# Mutating a minibinder against invasion associated locus B (IalB) protein

The target is the invasion associated locus B (IalB) protein from Celeribacter.

Target sequence: MKAILAGVFWVLAAGALEAQDDWEYGSWRVSTFSENVGTAGIVEDVYHYCIASSGGDGDARISIEFMSHDAGPPTVYPSVVIEEYAPRGYDTQMQDGMTGYIIFDSYETAAATPVTSYDPDGYKLARVSYDQPYSQWMLQKMQANGRLDLVVQGRPVAAFQLNGFSAAYLKAADECGFSGVGVIP

Starting binder sequence: GAYQLVEIRPRANEDGELELMFLLRDADGNTVAIIVPKAEAKAKAEELKDQLLALLGDPDATVEVDVEEFDDGSVRVTVRSEAGRYSFVDQVIV

Structure prediction before any mutation:
């Protein structure tokens, strides 16, 4: 499977796109950027992206992305994506066919099924995603807990502190025209 | 050109009606979108496949589009796409 060029990688290249703003909330960060959509030389629309994330400095990254034209909460909740990004020439810890779980400090768990891919520059990516209709549950647990661990094949792969998640989620939602409905009490 | 499918997102039009957005990017970073209303997704699956194939621009490319409608009114769209050394598999439920 080819790399899904998630907003994380394109956000880092956003210098070729539109202006970007950043905010920090505890262990979490919110970034925005805009993207022109259309055929060469003709802009037909502008899509605005708003991303709450944590990690990513040599470790796996967890993120939630809104886009201004999304259906959005309460109709559709954004996916929660955990990505492991290998440095050039290295492999990811997570591989296709592995099994795992996430676990919160409340000891609640959910299955984790990694999928790997390569981006166009040849970097290997591995991801675990919590999509509709399970995304709301995942977001609610992140709001209610202080820590989330990812365990794959019995090995710890990543850990995320959730201090600041609620504020980051609200900010990312607000910047793209959504509220905390269904996630933040 | 030689676009690659990079994302499928649920969106809403100005009237609040649900749509599926298929984002494609080329090597130069240009982005194009195909927008399909949820209500038309099953009926337009073959047209969507043809549009995606045209944008991939590779005569050996393959695209499979599967649309499943459920009794509660939800729709699952699954796309598998391969072109050269790249592949894409994703699904969205709306």
């Amino acid at each position: 499977m080819k790399a899904i060029l998630a907003g994380v990688f394109w956000v880092l290249a956003a210098g070729a796109l539109e202006a970007q703003d950043d905010w920090e909330y505890g262990s979490w960060r919110v970034s925005t950027f805009s993207e022109n959509v259309g055929t060469a030389g003709i802009v037909e629309d502008v899509y605005h992206y708003c991303i709450a994330s944590s990690g990513g400095d040599g470790d796996a990254r967890i993120s939630i992305e809104f886009m201004s034209h999304d259906a959005g909460p309460p109709t559709v909740y954004p996916s929660v994506v955990i990505e492991e990004y290998a440095p050039r020439g290295y492999d990811t810890q997570m591989q296709d066919g592995m099994t795992g779980y996430i676990i919160f400090d409340s000891y609640e768990t959910a299955a984790a099924t990694p999928v790997t891919s390569y981006d166009p520059d040849g970097y290997k990516l591995a991801r675990v995603s919590y999509d509709q209709p399970y995304s709301q549950w995942m977001l609610q647990k992140m709001q209610a807990n202080g820590r989330l661990d990812l365990v794959v094949q019995g090995r710890p792969v990543a850990a995320f502190q959730l201090n600041g998640f609620s504020a980051a989620y609200l900010k990312a939602a607000d910047e793209c025209g959504f509220s905390g409905v269904g996630v933040i009490p | 050109g030689a676009y690659q499918l990079v994302e499928i997102r649920p969106r809403a039009n100005e009237d609040g009606e649900l749509e599926l957005m298929f984002l494609l990017r080329d090597a130069d970073g240009n982005t194009v979108a195909i927008i399909v209303p949820k209500a038309e997704a099953k009926a337009k699956a073959e047209e969507l496949k043809d549009q995606l194939l045209a944008l991939l621009g590779d005569p050996d490319a393959t695209v499979e589009v599967d649309v499943e409608e459920f009794d509660d009114g939800s729709v699952r769209v699954t796309v598998r796409s391969e072109a050269g050394r790249y592949s894409f598999v994703d699904q969205v439920i709306v």

All structures and outcomes here are model predictions, and none has been checked by experiment.

## Alanine 12 to glutamate and alanine 33 to proline

Changing the binder's alanine 12 to glutamate and alanine 33 to proline is predicted to stabilize the complex. In strand 1, Glu12 keeps alanine's backbone hydrogen bond with target His69 and its packing against Ala71. In strand 3, Pro33 rests on target Val37, which alanine only grazes. Elsewhere, new contacts include a salt bridge from binder Asp90 to target Arg127, while binder Arg11 loses its hydrogen bond to target Tyr47. Neither mutation can be credited alone, and the double mutant becomes the reference for comparison.

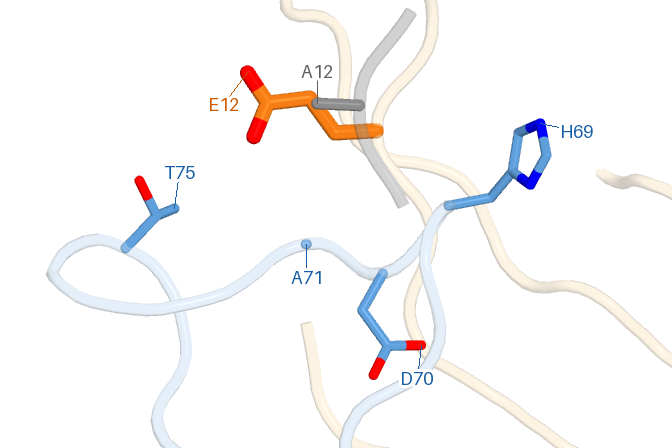
Alanine 12 to glutamate, with the old side chain in gray, the new one in orange, and target His69, Asp70, Ala71 and Thr75 in blue. Throughout, dashed lines are the polar contacts of just the one model drawn; the description keeps to bonds found in a majority of the models.

## Proline 33 to tyrosine and tyrosine 86 to isoleucine

Proline 33 to tyrosine with tyrosine 86 to isoleucine gives a large predicted loss. Tyr33 still meets target Val37, but in strand 6, Ile86 reaches only target Pro120, whereas tyrosine also covers Asp119. Binder Gln4, Glu12 and Leu23 lose contacts too. Isoleucine may be too small for this patch, or tyrosine too bulky at 33; the pair cannot tell us which.

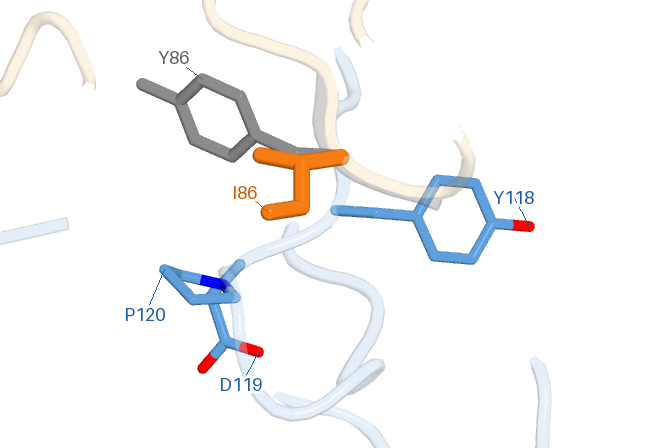
Tyrosine 86 to isoleucine, beside target Tyr118, Asp119 and Pro120.

## Glutamate 7 to arginine

Glutamate 7 to arginine is expected to leave affinity about the same. In strand 1, Glu7 hydrogen bonds to target Tyr49 but sits near the similarly charged Glu65. Arginine forms a salt bridge with that glutamate and leans on target Trp10 and Tyr49, giving up the hydrogen bond. These changes may simply cancel, and the reference keeps Glu7.

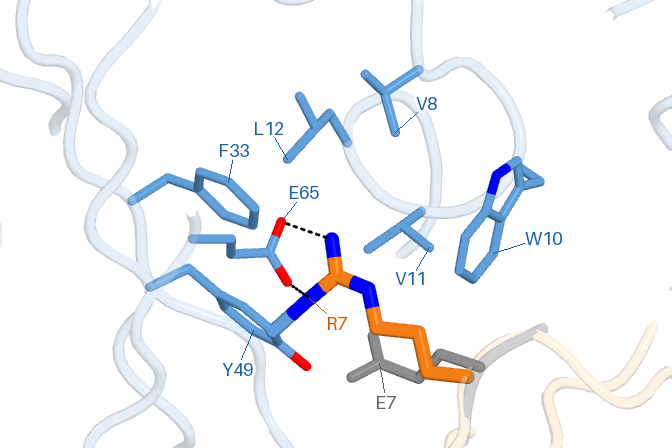
Glutamate 7 to arginine, with target residues including Trp10, Tyr49 and Glu65.

## Glutamate 12 to isoleucine

Mutating glutamate 12 to isoleucine is predicted to destabilize the complex. Packing against target Ala71 survives, but the backbone hydrogen bond with target His69 goes, as does the bond from binder Glu7 to target Tyr49. Alanine and glutamate both allow the backbone pairing, so isoleucine's branching next to the main chain may fit poorly here.

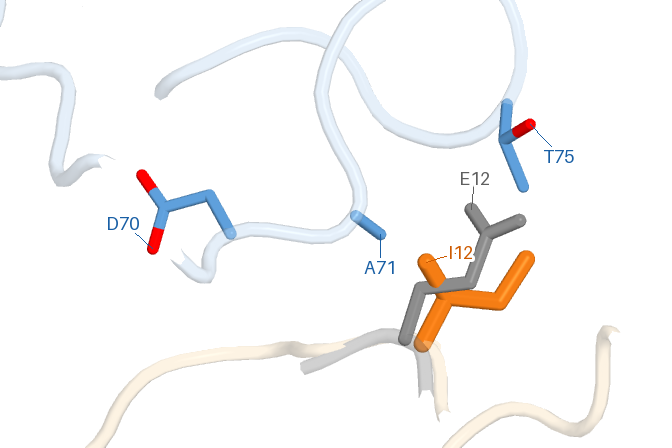
Glutamate 12 to isoleucine, near target Asp70, Ala71 and Thr75.

## Proline 10 to isoleucine and methionine 21 to arginine

A large predicted loss follows from proline 10 to isoleucine plus methionine 21 to arginine. Ile10 preserves proline's backbone bond with target Ala71 and its contact with Val76. In strand 2, Met21 lies against target Tyr47 and Met67, and arginine replaces that packing with a hydrogen bond to the tyrosine. A charge in this hydrophobic patch is the likelier problem, although the mutations are not separated.

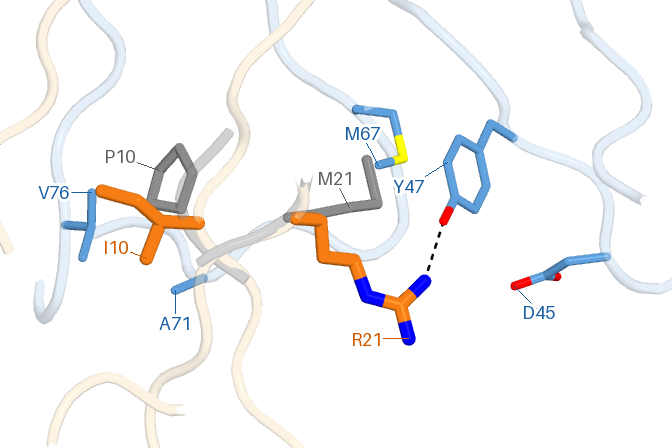
Proline 10 to isoleucine and methionine 21 to arginine, with target Tyr47, Met67, Ala71 and Val76.

## Serine 87 to lysine

Serine 87 to lysine makes no appreciable difference to predicted affinity. Both residues pair the backbone of strand 6 with target Tyr118. Lysine gives up serine's additional hydrogen bond there, but adds a salt bridge to target Asp96, hydrogen bonding to Thr116 and packing along Ser117 and Tyr118. Binder Glu7 also loses its bond to target Tyr49. Ordering a flexible lysine may offset its extra contacts, and Ser87 stays.

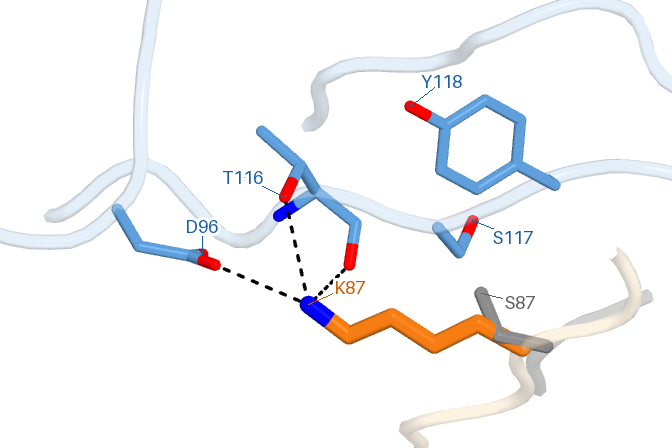
Serine 87 to lysine, alongside target Asp96, Thr116, Ser117 and Tyr118.

## Arginine 9 to glutamine and isoleucine 93 to valine

Together, arginine 9 to glutamine and isoleucine 93 to valine are expected to reduce affinity sharply. In the reference, Arg9 in strand 1 forms salt bridges with target Glu65 and Asp70 and lies on Met67, while Ile93 in strand 6 touches target Gln132. The mutant cannot be placed reliably on the target, so its contacts are unknown. Removing the charge that serves those acidic residues is a plausible cause, but valine may contribute.

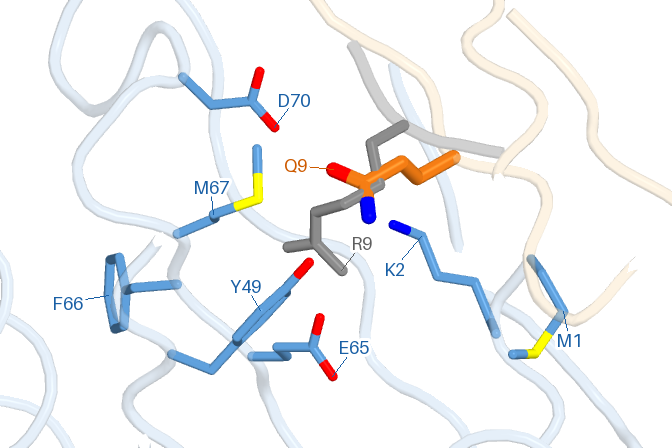
Arginine 9 to glutamine, with target residues including Glu65, Met67 and Asp70.

## Proline 33 to asparagine

Proline 33 to asparagine is predicted to be neutral. Asparagine keeps the contact with target Val37, and both it and binder Arg11 gain hydrogen bonds to target Tyr47, while binder Asn30 leaves target Thr39. The position appears to accept a compact polar residue as readily as proline, which the reference retains.

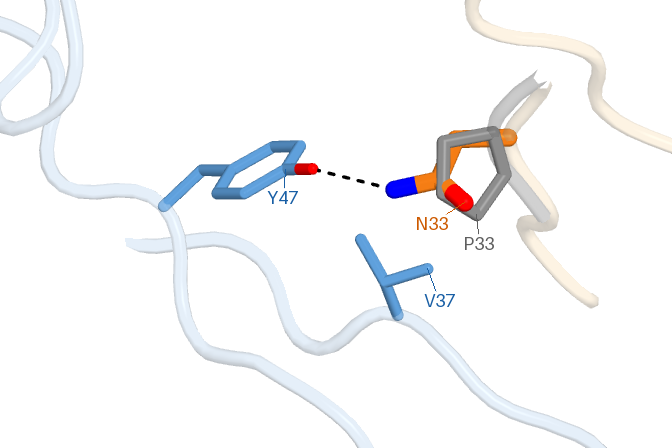
Proline 33 to asparagine, next to target Val37 and Tyr47.

## Arginine 25 to tryptophan and asparagine 30 to glutamine

Predicted affinity holds steady with arginine 25 to tryptophan and asparagine 30 to glutamine. In strand 2, Trp25 trades a salt bridge with target Glu35 for hydrophobic contact with target Leu5 and Leu12. In strand 3, Gln30 leaves target Thr39 and hydrogen bonds to the target backbone at Gly38, Gly41 and Ile42. This looks like an even exchange, and neither mutation is kept.

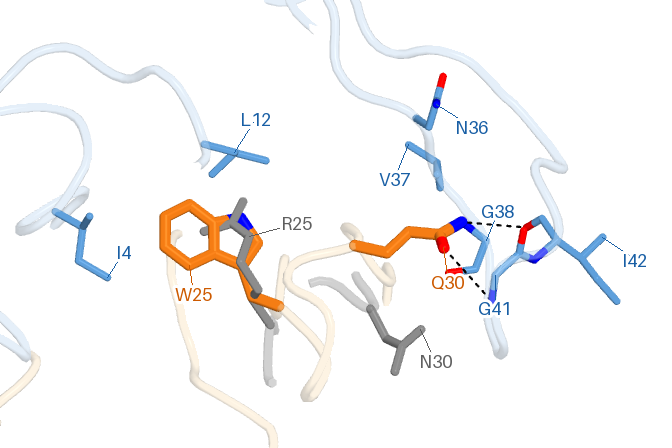
Arginine 25 to tryptophan and asparagine 30 to glutamine, with target Leu12, Gly38, Gly41 and Ile42.

## Methionine 21 to arginine and leucine 23 to phenylalanine

Combining methionine 21 to arginine with leucine 23 to phenylalanine is predicted to destabilize the complex greatly. Arg21 touches and hydrogen bonds to target Tyr47 but leaves Met67. Its strand neighbor Phe23 keeps leucine's contact with target Tyr47 and picks up Met67, yet binder Gln4, Pro10 and Glu12 all lose contacts. Both mutants containing Arg21 fare badly, which strengthens the suspicion about charge here without isolating it.

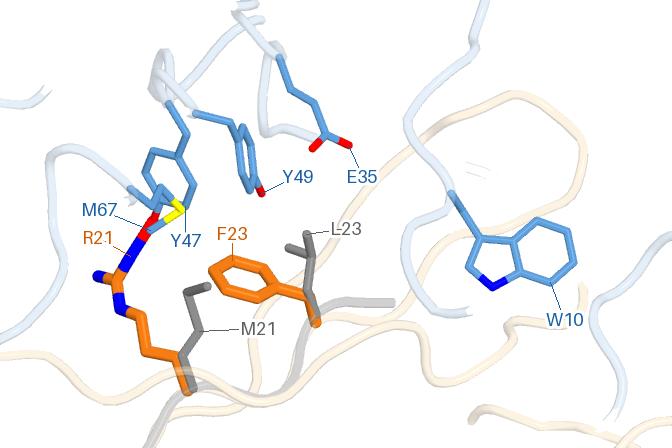
Methionine 21 to arginine and leucine 23 to phenylalanine, near target Tyr47, Tyr49 and Met67.

## Serine 87 to arginine and aspartate 90 to threonine

Serine 87 to arginine with aspartate 90 to threonine brings a large predicted loss. Neither new residue holds a consistent contact, so strand 6 loses both its backbone pairing with target Tyr118 and its salt bridge to target Arg127. Since lysine is tolerated at 87, positive charge alone is an unlikely explanation. The missing aspartate may matter more, or arginine may fit differently from lysine.

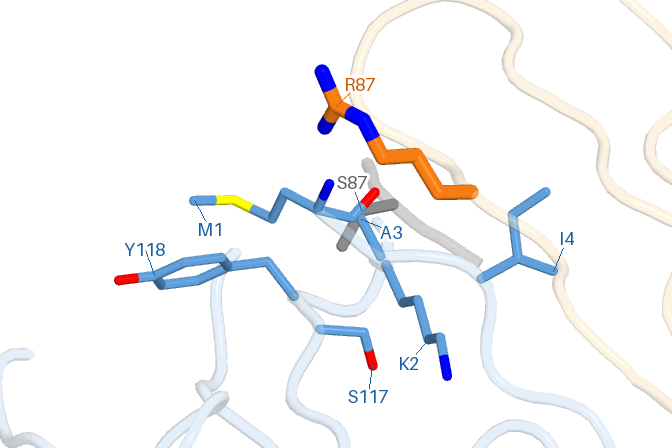
Serine 87 to arginine, with target Met1 through Ile4, Ser117 and Tyr118.

## Proline 10 to lysine and arginine 25 to tryptophan

The mutant with proline 10 to lysine and arginine 25 to tryptophan is expected to bind about as well as the reference. Lys10 keeps the contacts with target Ala71 and Val76 and adds a salt bridge to Asp131. Trp25 again gives up target Glu35, now lying against target Lys2 through Leu5. Its shifting partners suggest that it has no well-defined pocket. Neither mutation is carried forward.

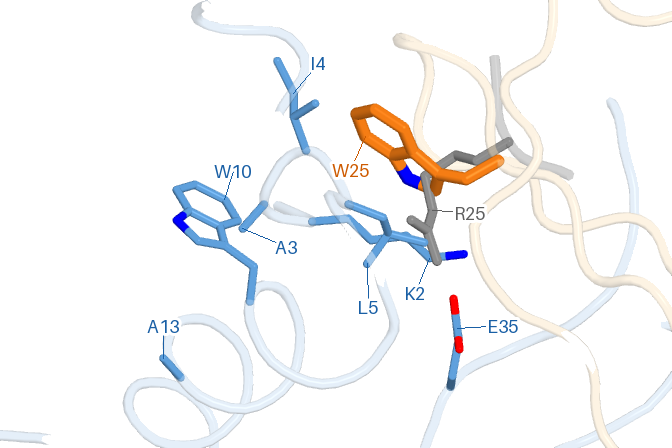
Arginine 25 to tryptophan, with target Lys2 through Leu5, Trp10 and Glu35.

## Valine 89 to asparagine and glutamine 91 to glutamate

Valine 89 to asparagine plus glutamine 91 to glutamate, both in strand 6, is expected to reduce affinity. Asn89 still contacts target Val115 and adds a backbone bond with Met1, but it puts a polar group against a hydrophobic neighbor. Glu91 loses glutamine's hydrogen bond to target Asp131 and hardly reaches it, consistent with repulsion between acids. Either change could be responsible.

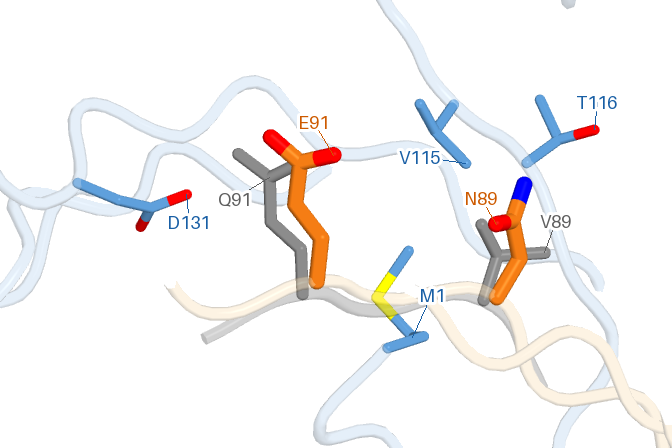
Valine 89 to asparagine and glutamine 91 to glutamate, with target Met1, Val115, Thr116 and Asp131.

## Leucine 23 to glutamine

Leucine 23 to glutamine is a predicted loss. Glutamine stays against target Tyr47 and adds a hydrogen bond to Tyr49, while binder Glu12 loses its backbone bond with target His69. The new bond probably does not repay the cost of removing water from an amide beside these aromatic rings.

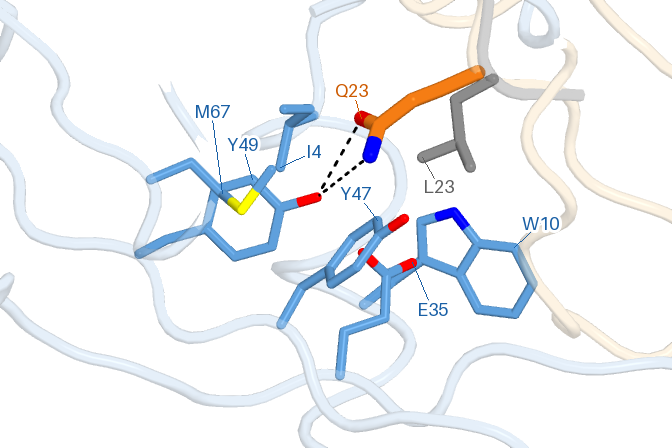
Leucine 23 to glutamine, among target Trp10, Tyr47, Tyr49 and Met67.

## Isoleucine 93 to threonine

Isoleucine 93 to threonine is expected to enhance affinity. Near the end of strand 6, isoleucine only rests against target Gln132. Threonine keeps that contact and adds a side-chain hydrogen bond to target Asp131, plus backbone hydrogen bonding to Asp131 and Gln132. Binder Arg76 also bonds to the backbone of target Gln132, although binder Leu23 and Thr31 lose some packing. A small hydroxyl-bearing residue seems to suit this polar loop, and the mutant becomes the reference.

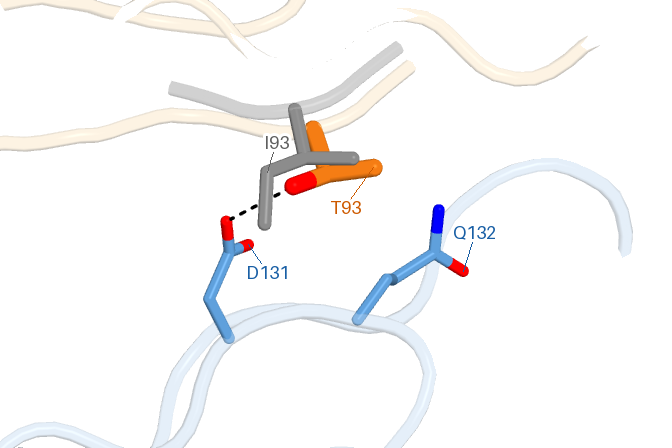
Isoleucine 93 to threonine, beside target Asp131 and Gln132.

## Alanine 27 to glutamate

No real change in affinity is predicted for alanine 27 to glutamate. In this binder loop, alanine only brushes target Ala13, and glutamate finds no lasting partner. Contacts elsewhere shift in both directions, with binder Leu23 regaining target Tyr47 and binder Thr31 leaving target Val37. The position is probably too peripheral to matter much, and Ala27 stays.

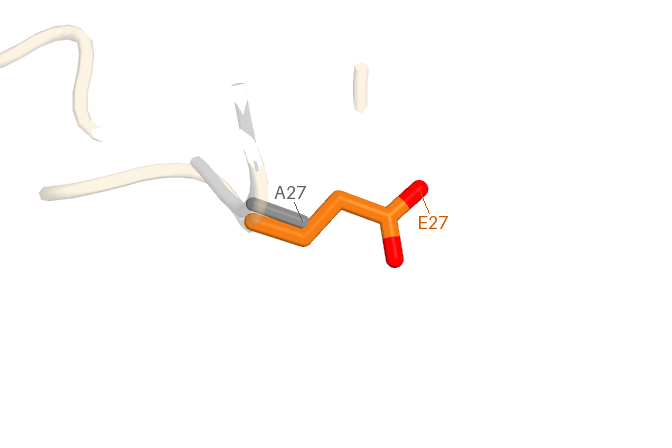
Alanine 27 to glutamate, with no target residue close enough to draw.

## Threonine 31 to glutamine and valine 94 to serine

Threonine 31 to glutamine with valine 94 to serine is predicted to destabilize the complex severely. In the reference, Thr31 in strand 3 sits against target Val37 and pairs with the backbone of Gly38, whereas the terminal Val94 only skims target Val76 and Gln132. The mutant has no trustworthy bound arrangement, so its contacts cannot explain the result. Threonine's larger role makes its replacement the likelier cause, though this is unproven.

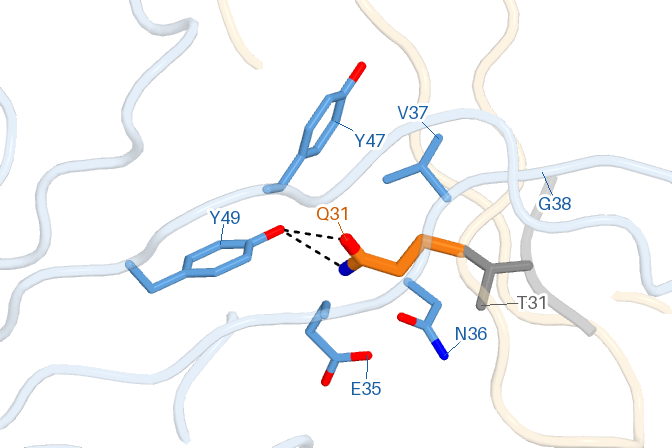
Threonine 31 to glutamine, with target Glu35 through Gly38, Tyr47 and Tyr49.

## The final design and what the target wants

The best design carries alanine 12 to glutamate, alanine 33 to proline and isoleucine 93 to threonine. It shows a large predicted gain over the start, with a confidently modelled interface.

Final binder sequence: GAYQLVEIRPRENEDGELELMFLLRDADGNTVPIIVPKAEAKAKAEELKDQLLALLGDPDATVEVDVEEFDDGSVRVTVRSEAGRYSFVDQVTV

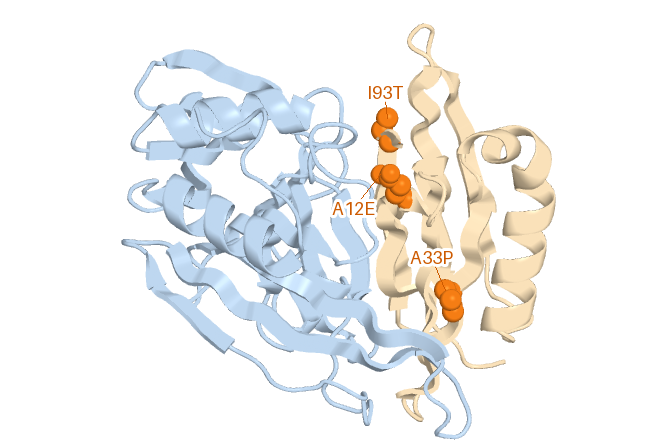
The final complex, with the target in pale blue, the binder in pale orange and the side chains that differ from the start as orange spheres.

The predictions favor a binder anchored by backbone hydrogen bonds: binder positions 10 and 12 with target Ala71 and His69, position 31 with target Gly38, and position 87 with target Tyr118. Around these, they favor keeping complementary charges, with binder Arg9 facing target Glu65 and Asp70, and binder Asp90 facing target Arg127.

Hydrophobic or aromatic side chains appear preferable at binder positions 21 and 23 near target Tyr47, at 86 against target Pro120, and at 89 against target Val115. Compact residues suit binder positions 31 and 33 beside target Val37. The target's Asp131 and Gln132 loop favors neutral hydrogen bonding partners, such as binder Gln91 and especially Thr93, the only gain traced to a single mutation.

The predictions argue directly against isoleucine at binder position 12 and glutamine at 23. Double mutants also caution, less conclusively, against arginine at 21, an acid at 91, and replacing Arg9, Thr31, Tyr86 or Asp90. Binder positions 7, 10, 25, 27, 30 and 87 each tolerate at least one substitution, but the extra salt bridges and hydrogen bonds that some of these provide bring no predicted gain.